The target is a bacterial CMP/dCMP-type deaminase domain-containing protein.

Target sequence: MISNGQKSRLVQEAVLALQNPYPKDSSHVYAAAVLTDRGNTYAASNYHSDTHSLTLHAEQSALAHAAAHGEGSIVAIAVTSNEKLESGQFTPPCHMCKQLLWESRLRSSRPMLVILANSHGETKEVDLDKLMPLPWPPQP

Starting minibinder sequence: QSLEEILYEKAIKAGMDSEDGRRSARRFADVQKRKGISEETAIMLFNLALNSEDVQEFHDAVINRLQ

Predicted structure:
């Protein structure tokens, strides 16, 4: 079970990662932070490419960051951006990021919480399973 | 309008006590300036705290993280 303090800290780390855009002059920045089953947090921003299909999304980069430290068992991810949405609106992870999160969830054999934070300081929590109604590979 | 005043106005609108609101806004603005955090990110963190169950605990956690 993830405490409210852990959730708050995770969102804080995702928001702070917005300070580290690549390229440094990017006007549109996405950031993410993952919380491992050991209680550690790993954050990253997106890695932008002008060949847009080569851009590494913030979620991908945060997962890789944790893996580089030997941690692949993720219990929660916070995702945010500097995108100016209306109050109450949130941007969910893209399909590619959801697939990676789903595969991570299957390997750890535990639910993954997704926390979306918008530029208004509002958050929305959703279980990854609800974002993947017909996932592949299937849940055992 | 200074960052401290922007944050103070948000704190009051959210229903914080004026002394607590001023203190939190001042602490946040001071840390933002010292650590070179963008005003946009500082405002976002402040708003996250205002929407939390324990505003002061959230503000303290952010300040401690940035020291």
């Amino acid at each position: 079970m993830i405490s409210n303090g852990q959730k708050s800290r995770l969102v804080q780390e995702a928001v702070l990662a917005l300070q580290n855009p690549y390229p440094k002059d990017s006007s549109h920045v996405y950031a993410a932070a993952v919380l491992t089953d050991r209680g550690n947090t790993y954050a990253a921003s997106n890695y932008h490419s002008d060949t847009h299909s080569l851009t590494l999304h913030a979620e991908q980069s945060a997962l890789a960051h944790a893996a580089a430290h030997g941690e692949g068992s993720i219990v929660a991810i916070a995702v945010t951006s500097n995108e100016k949405l209306e109050s109450g609106q949130f941007t969910p992870p893209c399909h590619m990021c959801k697939q990676l999160l789903w595969e991570s969830r299957l390997r750890s054999s535990r639910p993954m919480l997704v926390i979306l934070a918008n530029s208004h300081g509002e958050t929305k929590e959703v279980d990854l399973d609800k974002l993947m109604p017909l996932p592949w590979p299937p849940q055992p | 309008q200074s960052l401290e005043e922007i944050l103070y106005e948000k704190a009051i609108k959210a229903g914080m006590d004026s002394e607590d609101g001023r203190r939190s806004a001042r602490r946040f603005a001071d840390v933002q300036k010292r650590k070179g955090i963008s005003e946009e990110t500082a405002i976002m963190l402040f708003n996250l705290a205002l929407n939390s169950e324990d505003v002061q605990e959230f503000h303290d956690a952010v300040i401690n993280r940035l020291q």

All structures and binding outcomes described here come from computation, not from experiment.

## Step 1: S38I, N47V and L48F

In the starting binder, loop residue Ser38 hydrogen-bonds to the target's Gln19. On helix 3, Asn47 touches target His120, and Leu48 meets target Val11 and Gly121. Substituting all three gives a far poorer predicted binder, so the starting design remains the baseline.

Val47 contacts target Gly121, and Phe48 extends its reach to target Val15, Ala117 and Thr123. However, Ile38 keeps only the backbone hydrogen bond to Gln19, binder Thr41 loses its own bond to that residue, and binder Arg65 sits near the like-charged target Arg9. These polar costs may outweigh the added packing, although no substitution can be blamed individually.

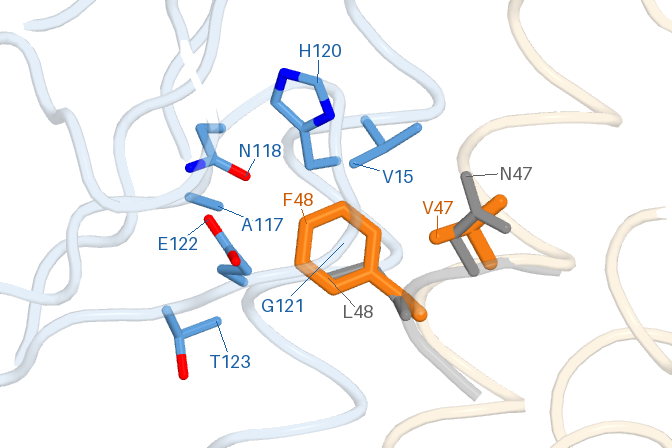
L48F and N47V near target Val15, Ala117, His120 and Gly121, with old side chains gray, new ones orange and target residues blue. Here and below, any dashes link polar atoms that lie close in one sampled model; the text counts only contacts that most of the models share.

## Step 2: A61G

Ala61, on binder helix 4, only grazes the target's Gln12. Replacing it with glycine leaves predicted affinity essentially unchanged, and alanine stays. Gly61 is just as marginal a contact, suggesting that the methyl group contributes little.

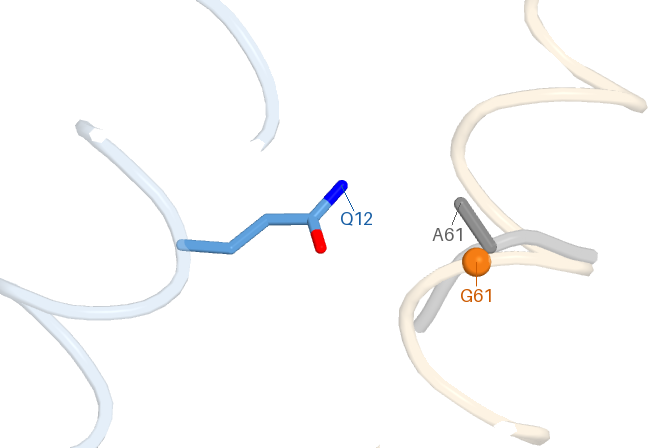
A61G beside target Gln12.

## Step 3: T41I

Thr41, on binder helix 3, rests against target Gln19 and hydrogen-bonds to it. Isoleucine here is computed to be favorable and enters the baseline.

Ile41 contacts both Leu18 and Gln19 of the target. The added nonpolar contact appears to outweigh the loss of the threonine's hydrogen bond, even though in this model binder Ser38 also loses its bonds to Gln19 and binder Asn47 leaves target His120.

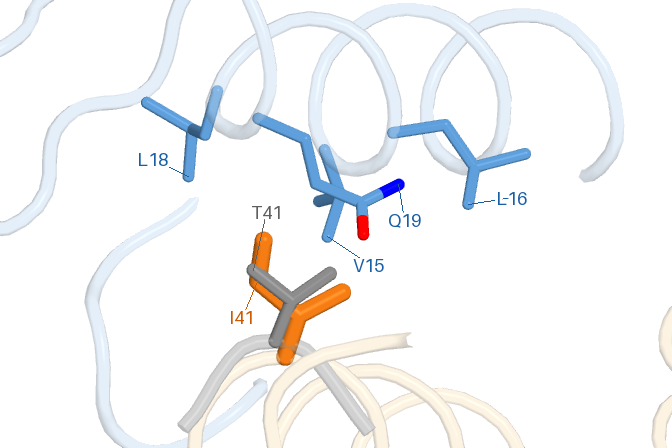
T41I among target Val15, Leu16, Leu18 and Gln19.

## Step 4: M44S

One turn along helix 3, Met44 lies across the target's Val15, Leu18 and Ser119. With serine in its place, predicted affinity decreases sharply, and methionine is retained.

Ser44 merely brushes the surface. It is probably too short and polar to cover this largely hydrophobic patch, and new contacts from binder Asn47 to target Ser119 and His120 do not compensate.

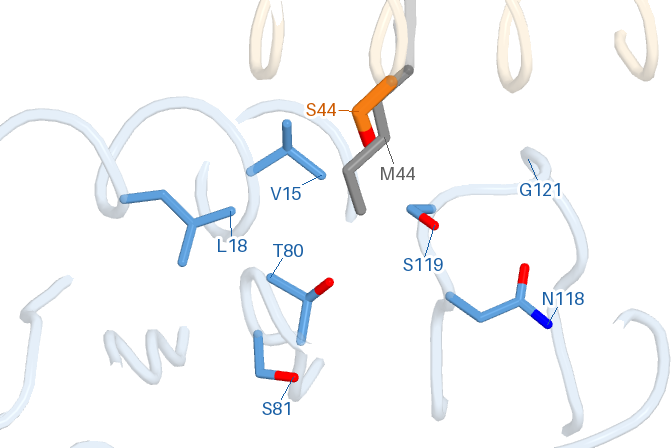
M44S facing target Val15, Leu18, Asn118 and Ser119.

## Step 5: A61S

This substitution adds a hydroxyl to binder Ala61, which lies just within reach of target Gln12. The variant is superior by the score and becomes the baseline. Ser61 forms a hydrogen bond with Gln12, the likely source of the gain, since neither alanine nor glycine has a side chain able to do so.

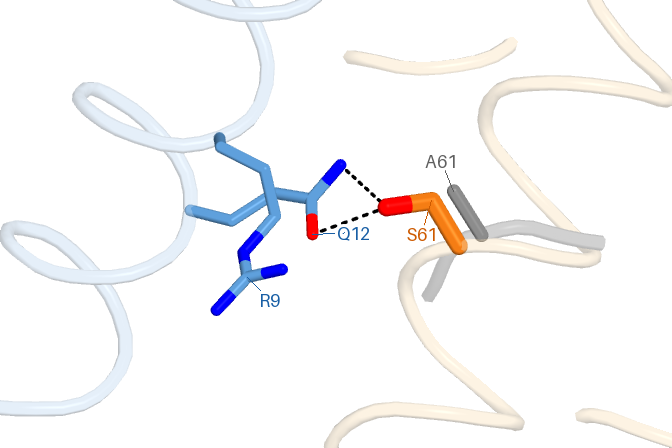
A61S near target Arg9 and Gln12.

## Step 6: A11L

Ala11, on binder helix 1, has no persistent contact with the target. Leucine is expected to hurt considerably and is not adopted. Leu11 also stays off the target, so contacts do not explain the result; the larger side chain may disturb the binder's own fold.

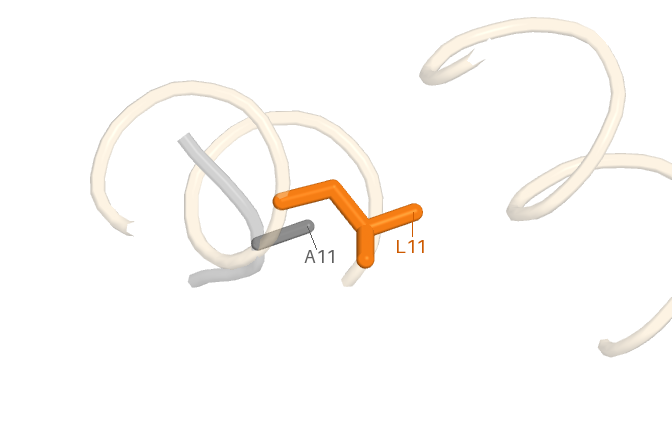
A11L, with no target residue close enough to draw.

## Step 7: D30E

On binder helix 2, Asp30 does not engage the target. Glutamate is computed to be neutral, and the baseline stands. The longer side chain keeps the same charge and still finds no target partner.

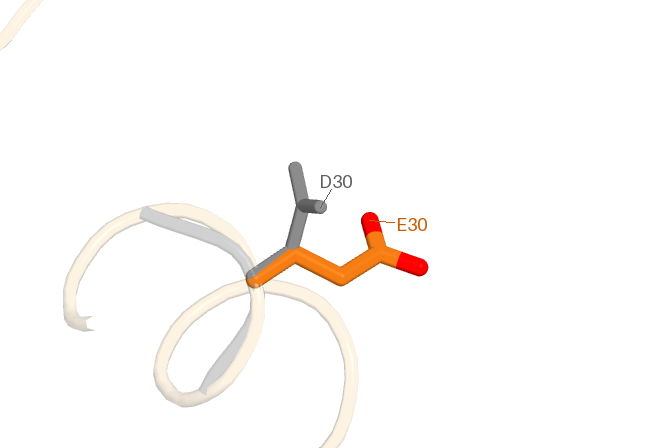
D30E, with no target residue nearby.

## Step 8: R26E

This substitution reverses the charge of Arg26, another helix 2 residue outside the interface. The result is a comparable predicted binder and is not carried forward. Glu26 is presumably too remote from the target for its charge to matter.

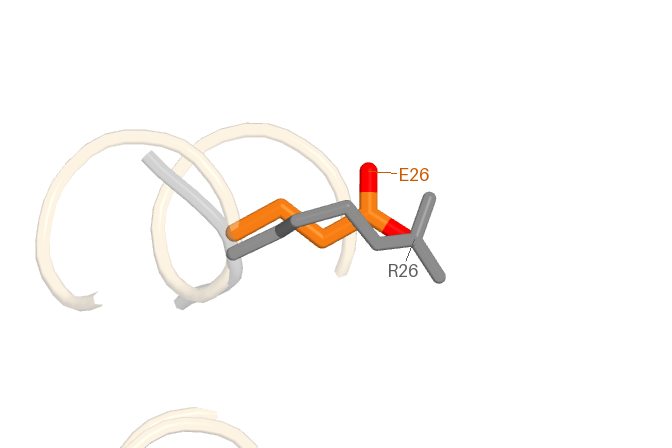
R26E, with no target residue in drawing range.

## Step 9: D60E

Binder Asp60 neighbors Ser61 on helix 4 but makes no lasting target contact. Lengthening it to glutamate is expected neither to help nor to hurt, so aspartate remains. Glu60 gains no contact either, consistent with a tolerant position.

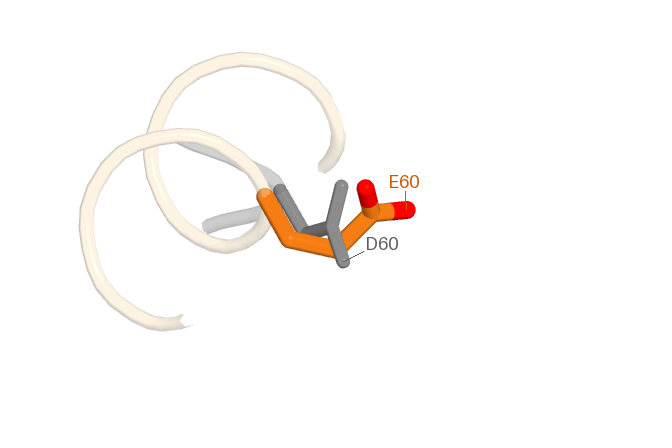
D60E, shown without target residues because none is close.

## Step 10: V62E

Val62, on binder helix 4, sits against target Gln12. Glutamate is computed to be strongly unfavorable, and valine is kept.

Glu62 and binder Arg65 both gain hydrogen bonds to Gln12, but binder Ser61 and Phe58 lose their interactions with it, and binder Glu53 loses its bond to target Asn4. The charged group seems to disrupt an arrangement worth more than the new bonds.

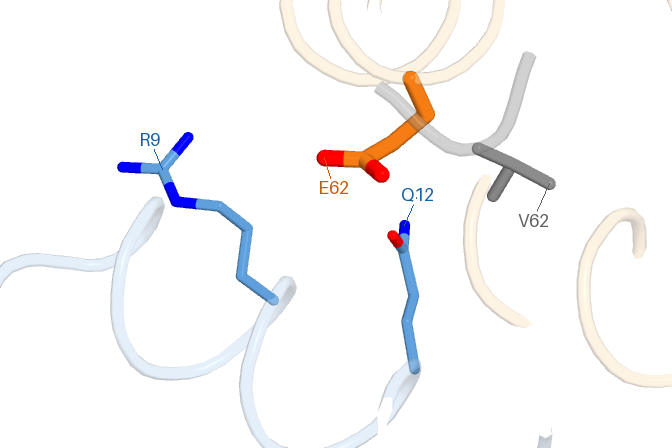
V62E beside target Arg9 and Gln12.

## Step 11: I41V, N64D and Q67N

In the current baseline, Ile41 touches target Val15, Leu18 and Gln19, while binder Asn64 on helix 4 and the terminal Gln67 have no stable target partners. The triple variant is about equal by the score and is set aside.

Val41 trades Leu18 for target Leu16, binder Asn51 gains contacts with target His120 and Gly121, and Asp64 and Asn67 stay uninvolved. Position 41 appears to accept either branched hydrophobic residue, although valine is not tested alone.

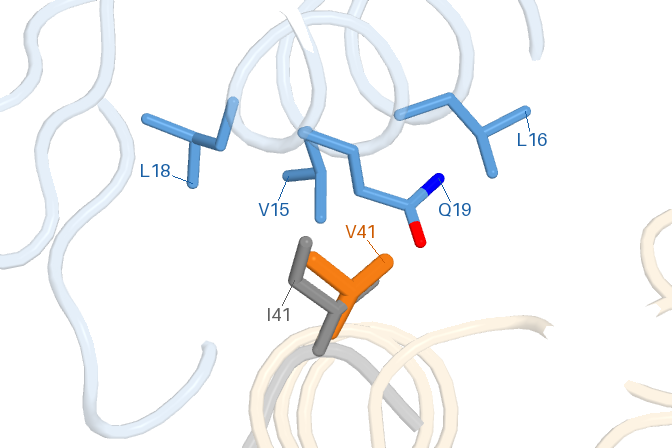
I41V among target Val15, Leu16, Leu18 and Gln19.

## Step 12: I37V, E53T and R65I

In the binder's loops, Ile37 touches target Gln19 and Glu53 hydrogen-bonds to target Asn4. Arg65, on helix 4, forms a salt bridge with target Glu13 and lies against both it and Leu16. Together, the substitutions are far inferior by the score, and none is retained.

Val37 makes only glancing contact, while Thr53 and Ile65 disengage. Losing two polar anchors is a plausible cause, but the individual effects cannot be separated.

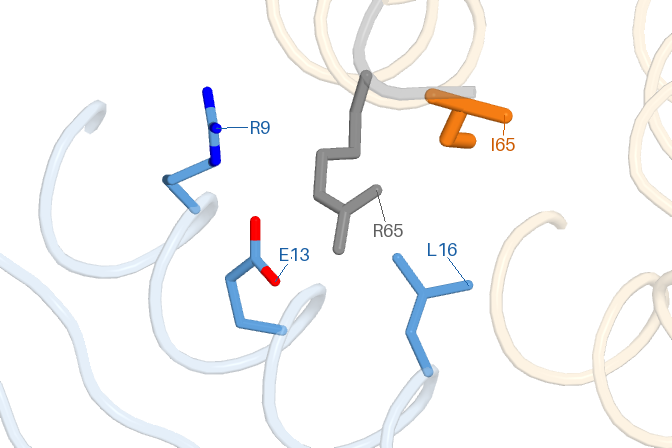
R65I near target Arg9, Glu13 and Leu16.

## Step 13: R65E

Here only binder Arg65, the salt-bridge partner of target Glu13, is replaced. Predicted affinity decreases greatly, so arginine stays. Glu65 puts a negative charge close to Glu13, probably turning an attraction into a repulsion.

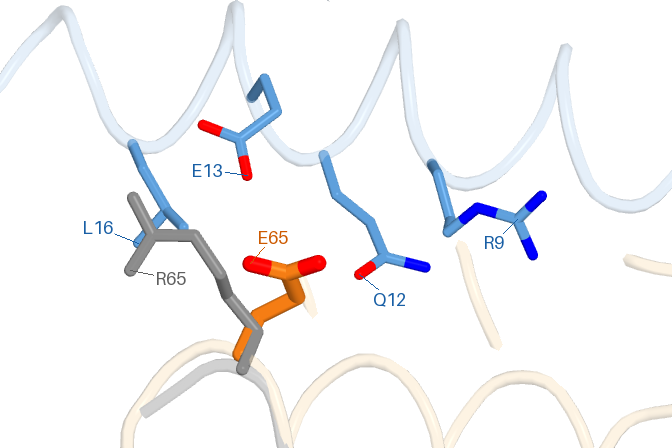
R65E with target Arg9, Gln12, Glu13 and Leu16.

## Step 14: E40Y

Glu40, on binder helix 3, forms a salt bridge with target Lys84. Tyrosine leaves predicted affinity about the same and is not adopted. Tyr40 leans on target Asn82, while binder Met44 loses touch with target Leu18. Either the ring's contact offsets the losses, or this salt bridge contributes little.

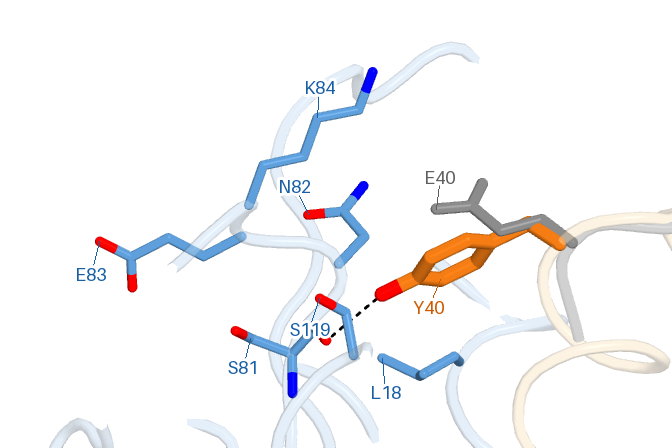
E40Y near target Leu18, Asn82 and Lys84.

## Step 15: A14S, Q32M and Q56E

Ala14, Gln32 and Gln56 lie on binder helices 1, 2 and 4, respectively, and none holds a target contact. The combination is a better predicted binder, and all three substitutions join the baseline.

The new residues also remain outside the interface, leaving the gain unexplained by contacts. An effect on the binder's fold or overall charge is possible, but no single substitution can be credited.

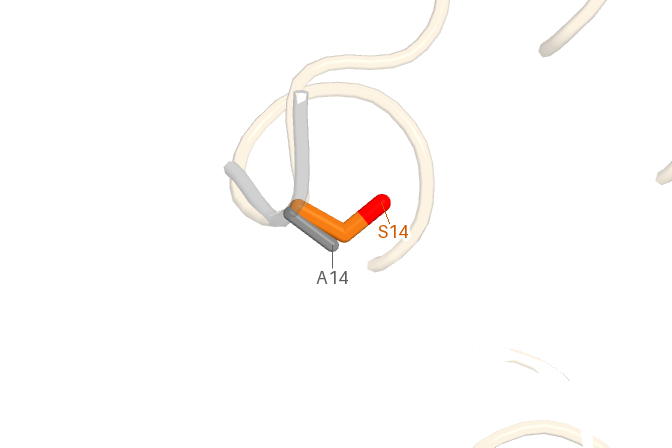
A14S, with no target residue near enough to appear.

## Step 16: R65W

Tryptophan replaces binder Arg65, which in this baseline lies along target Glu13 and pairs with its charge. The substitution is expected to hurt substantially and is discarded.

Trp65 contacts target Arg9 and Glu13, and binder Leu45 gains contact with target Leu16, but the salt bridge is gone. Taken with the isoleucine and glutamate variants, this suggests that the position needs positive charge, which bulk cannot replace.

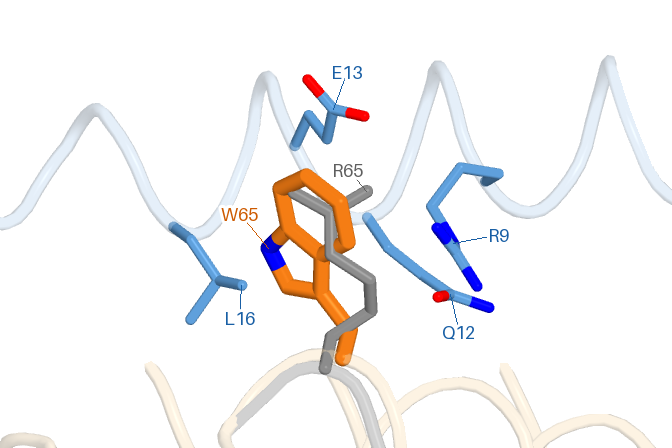
R65W facing target Arg9, Gln12, Glu13 and Leu16.

## Step 17: I37F, E40Q and F58Y

Binder Ile37 touches target Gln19, Glu40 pairs with target Lys84, and Phe58 on helix 4 covers target Ser8 and Gln12. Changing all three is computed to be highly unfavorable, and the baseline holds.

Phe37 adds target Leu16, Gln40 exchanges the salt bridge for packing and a hydrogen bond to the backbone of target Asn82, and Tyr58 keeps the same partners. Binder Arg65 and Leu66 lose their packing against target Glu13 and Leu16, respectively. The larger side chains may displace helix 4, but the cause is not isolated.

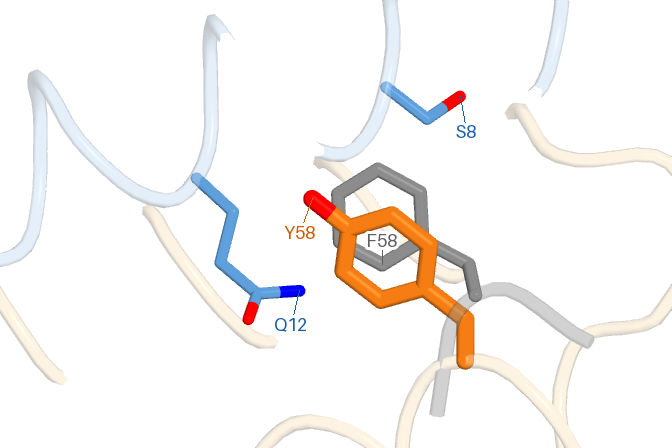
F58Y beside target Ser8 and Gln12.

## The final design and the target's preferences

The best design is the baseline from step 15. It carries A14S, Q32M, T41I, Q56E and A61S and is a far better predicted binder than the starting design.

Final sequence: QSLEEILYEKAIKSGMDSEDGRRSARRFADVMKRKGISEEIAIMLFNLALNSEDVEEFHDSVINRLQ

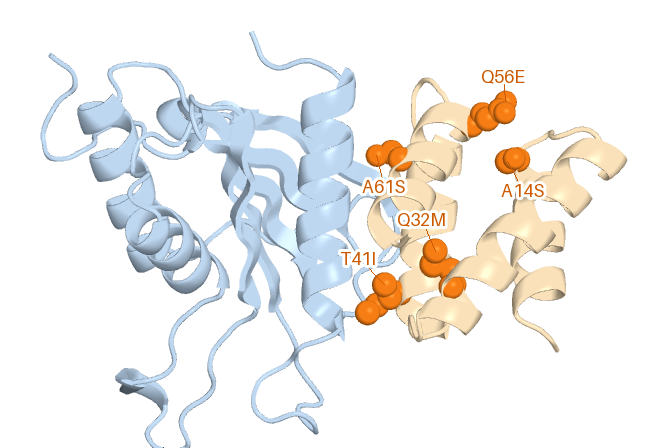
The final complex, with the target pale blue, the binder pale orange and side chains that differ from the start as orange spheres.

The predictions favor a binder whose helices 3 and 4 cover the target's helical surface from Ser8 to Gln19. Helix 3 supplies nonpolar side chains: a branched one at position 41 against target Leu18 and Gln19, methionine at 44 over target Val15 and Ser119, and leucines at 45 and 48. On helix 4, the favored arrangement surrounds target Gln12 with a small hydrogen-bonding residue at 61 and hydrophobic residues at 58 and 62, while arginine at 65 pairs with target Glu13. The best model also keeps hydrogen bonds from binder Ser38, Asn51 and Glu53 to target Gln19, Gly121 and Asn4, respectively, whereas the salt bridge at binder position 40 appears replaceable.

In the binder, the predictions disfavor a short polar residue at 44, a negative charge at 62, loss of the positive charge at 65, and added bulk at 11. New contacts are generally not expected to help when they come at the cost of the existing interactions with target Gln12 and Glu13.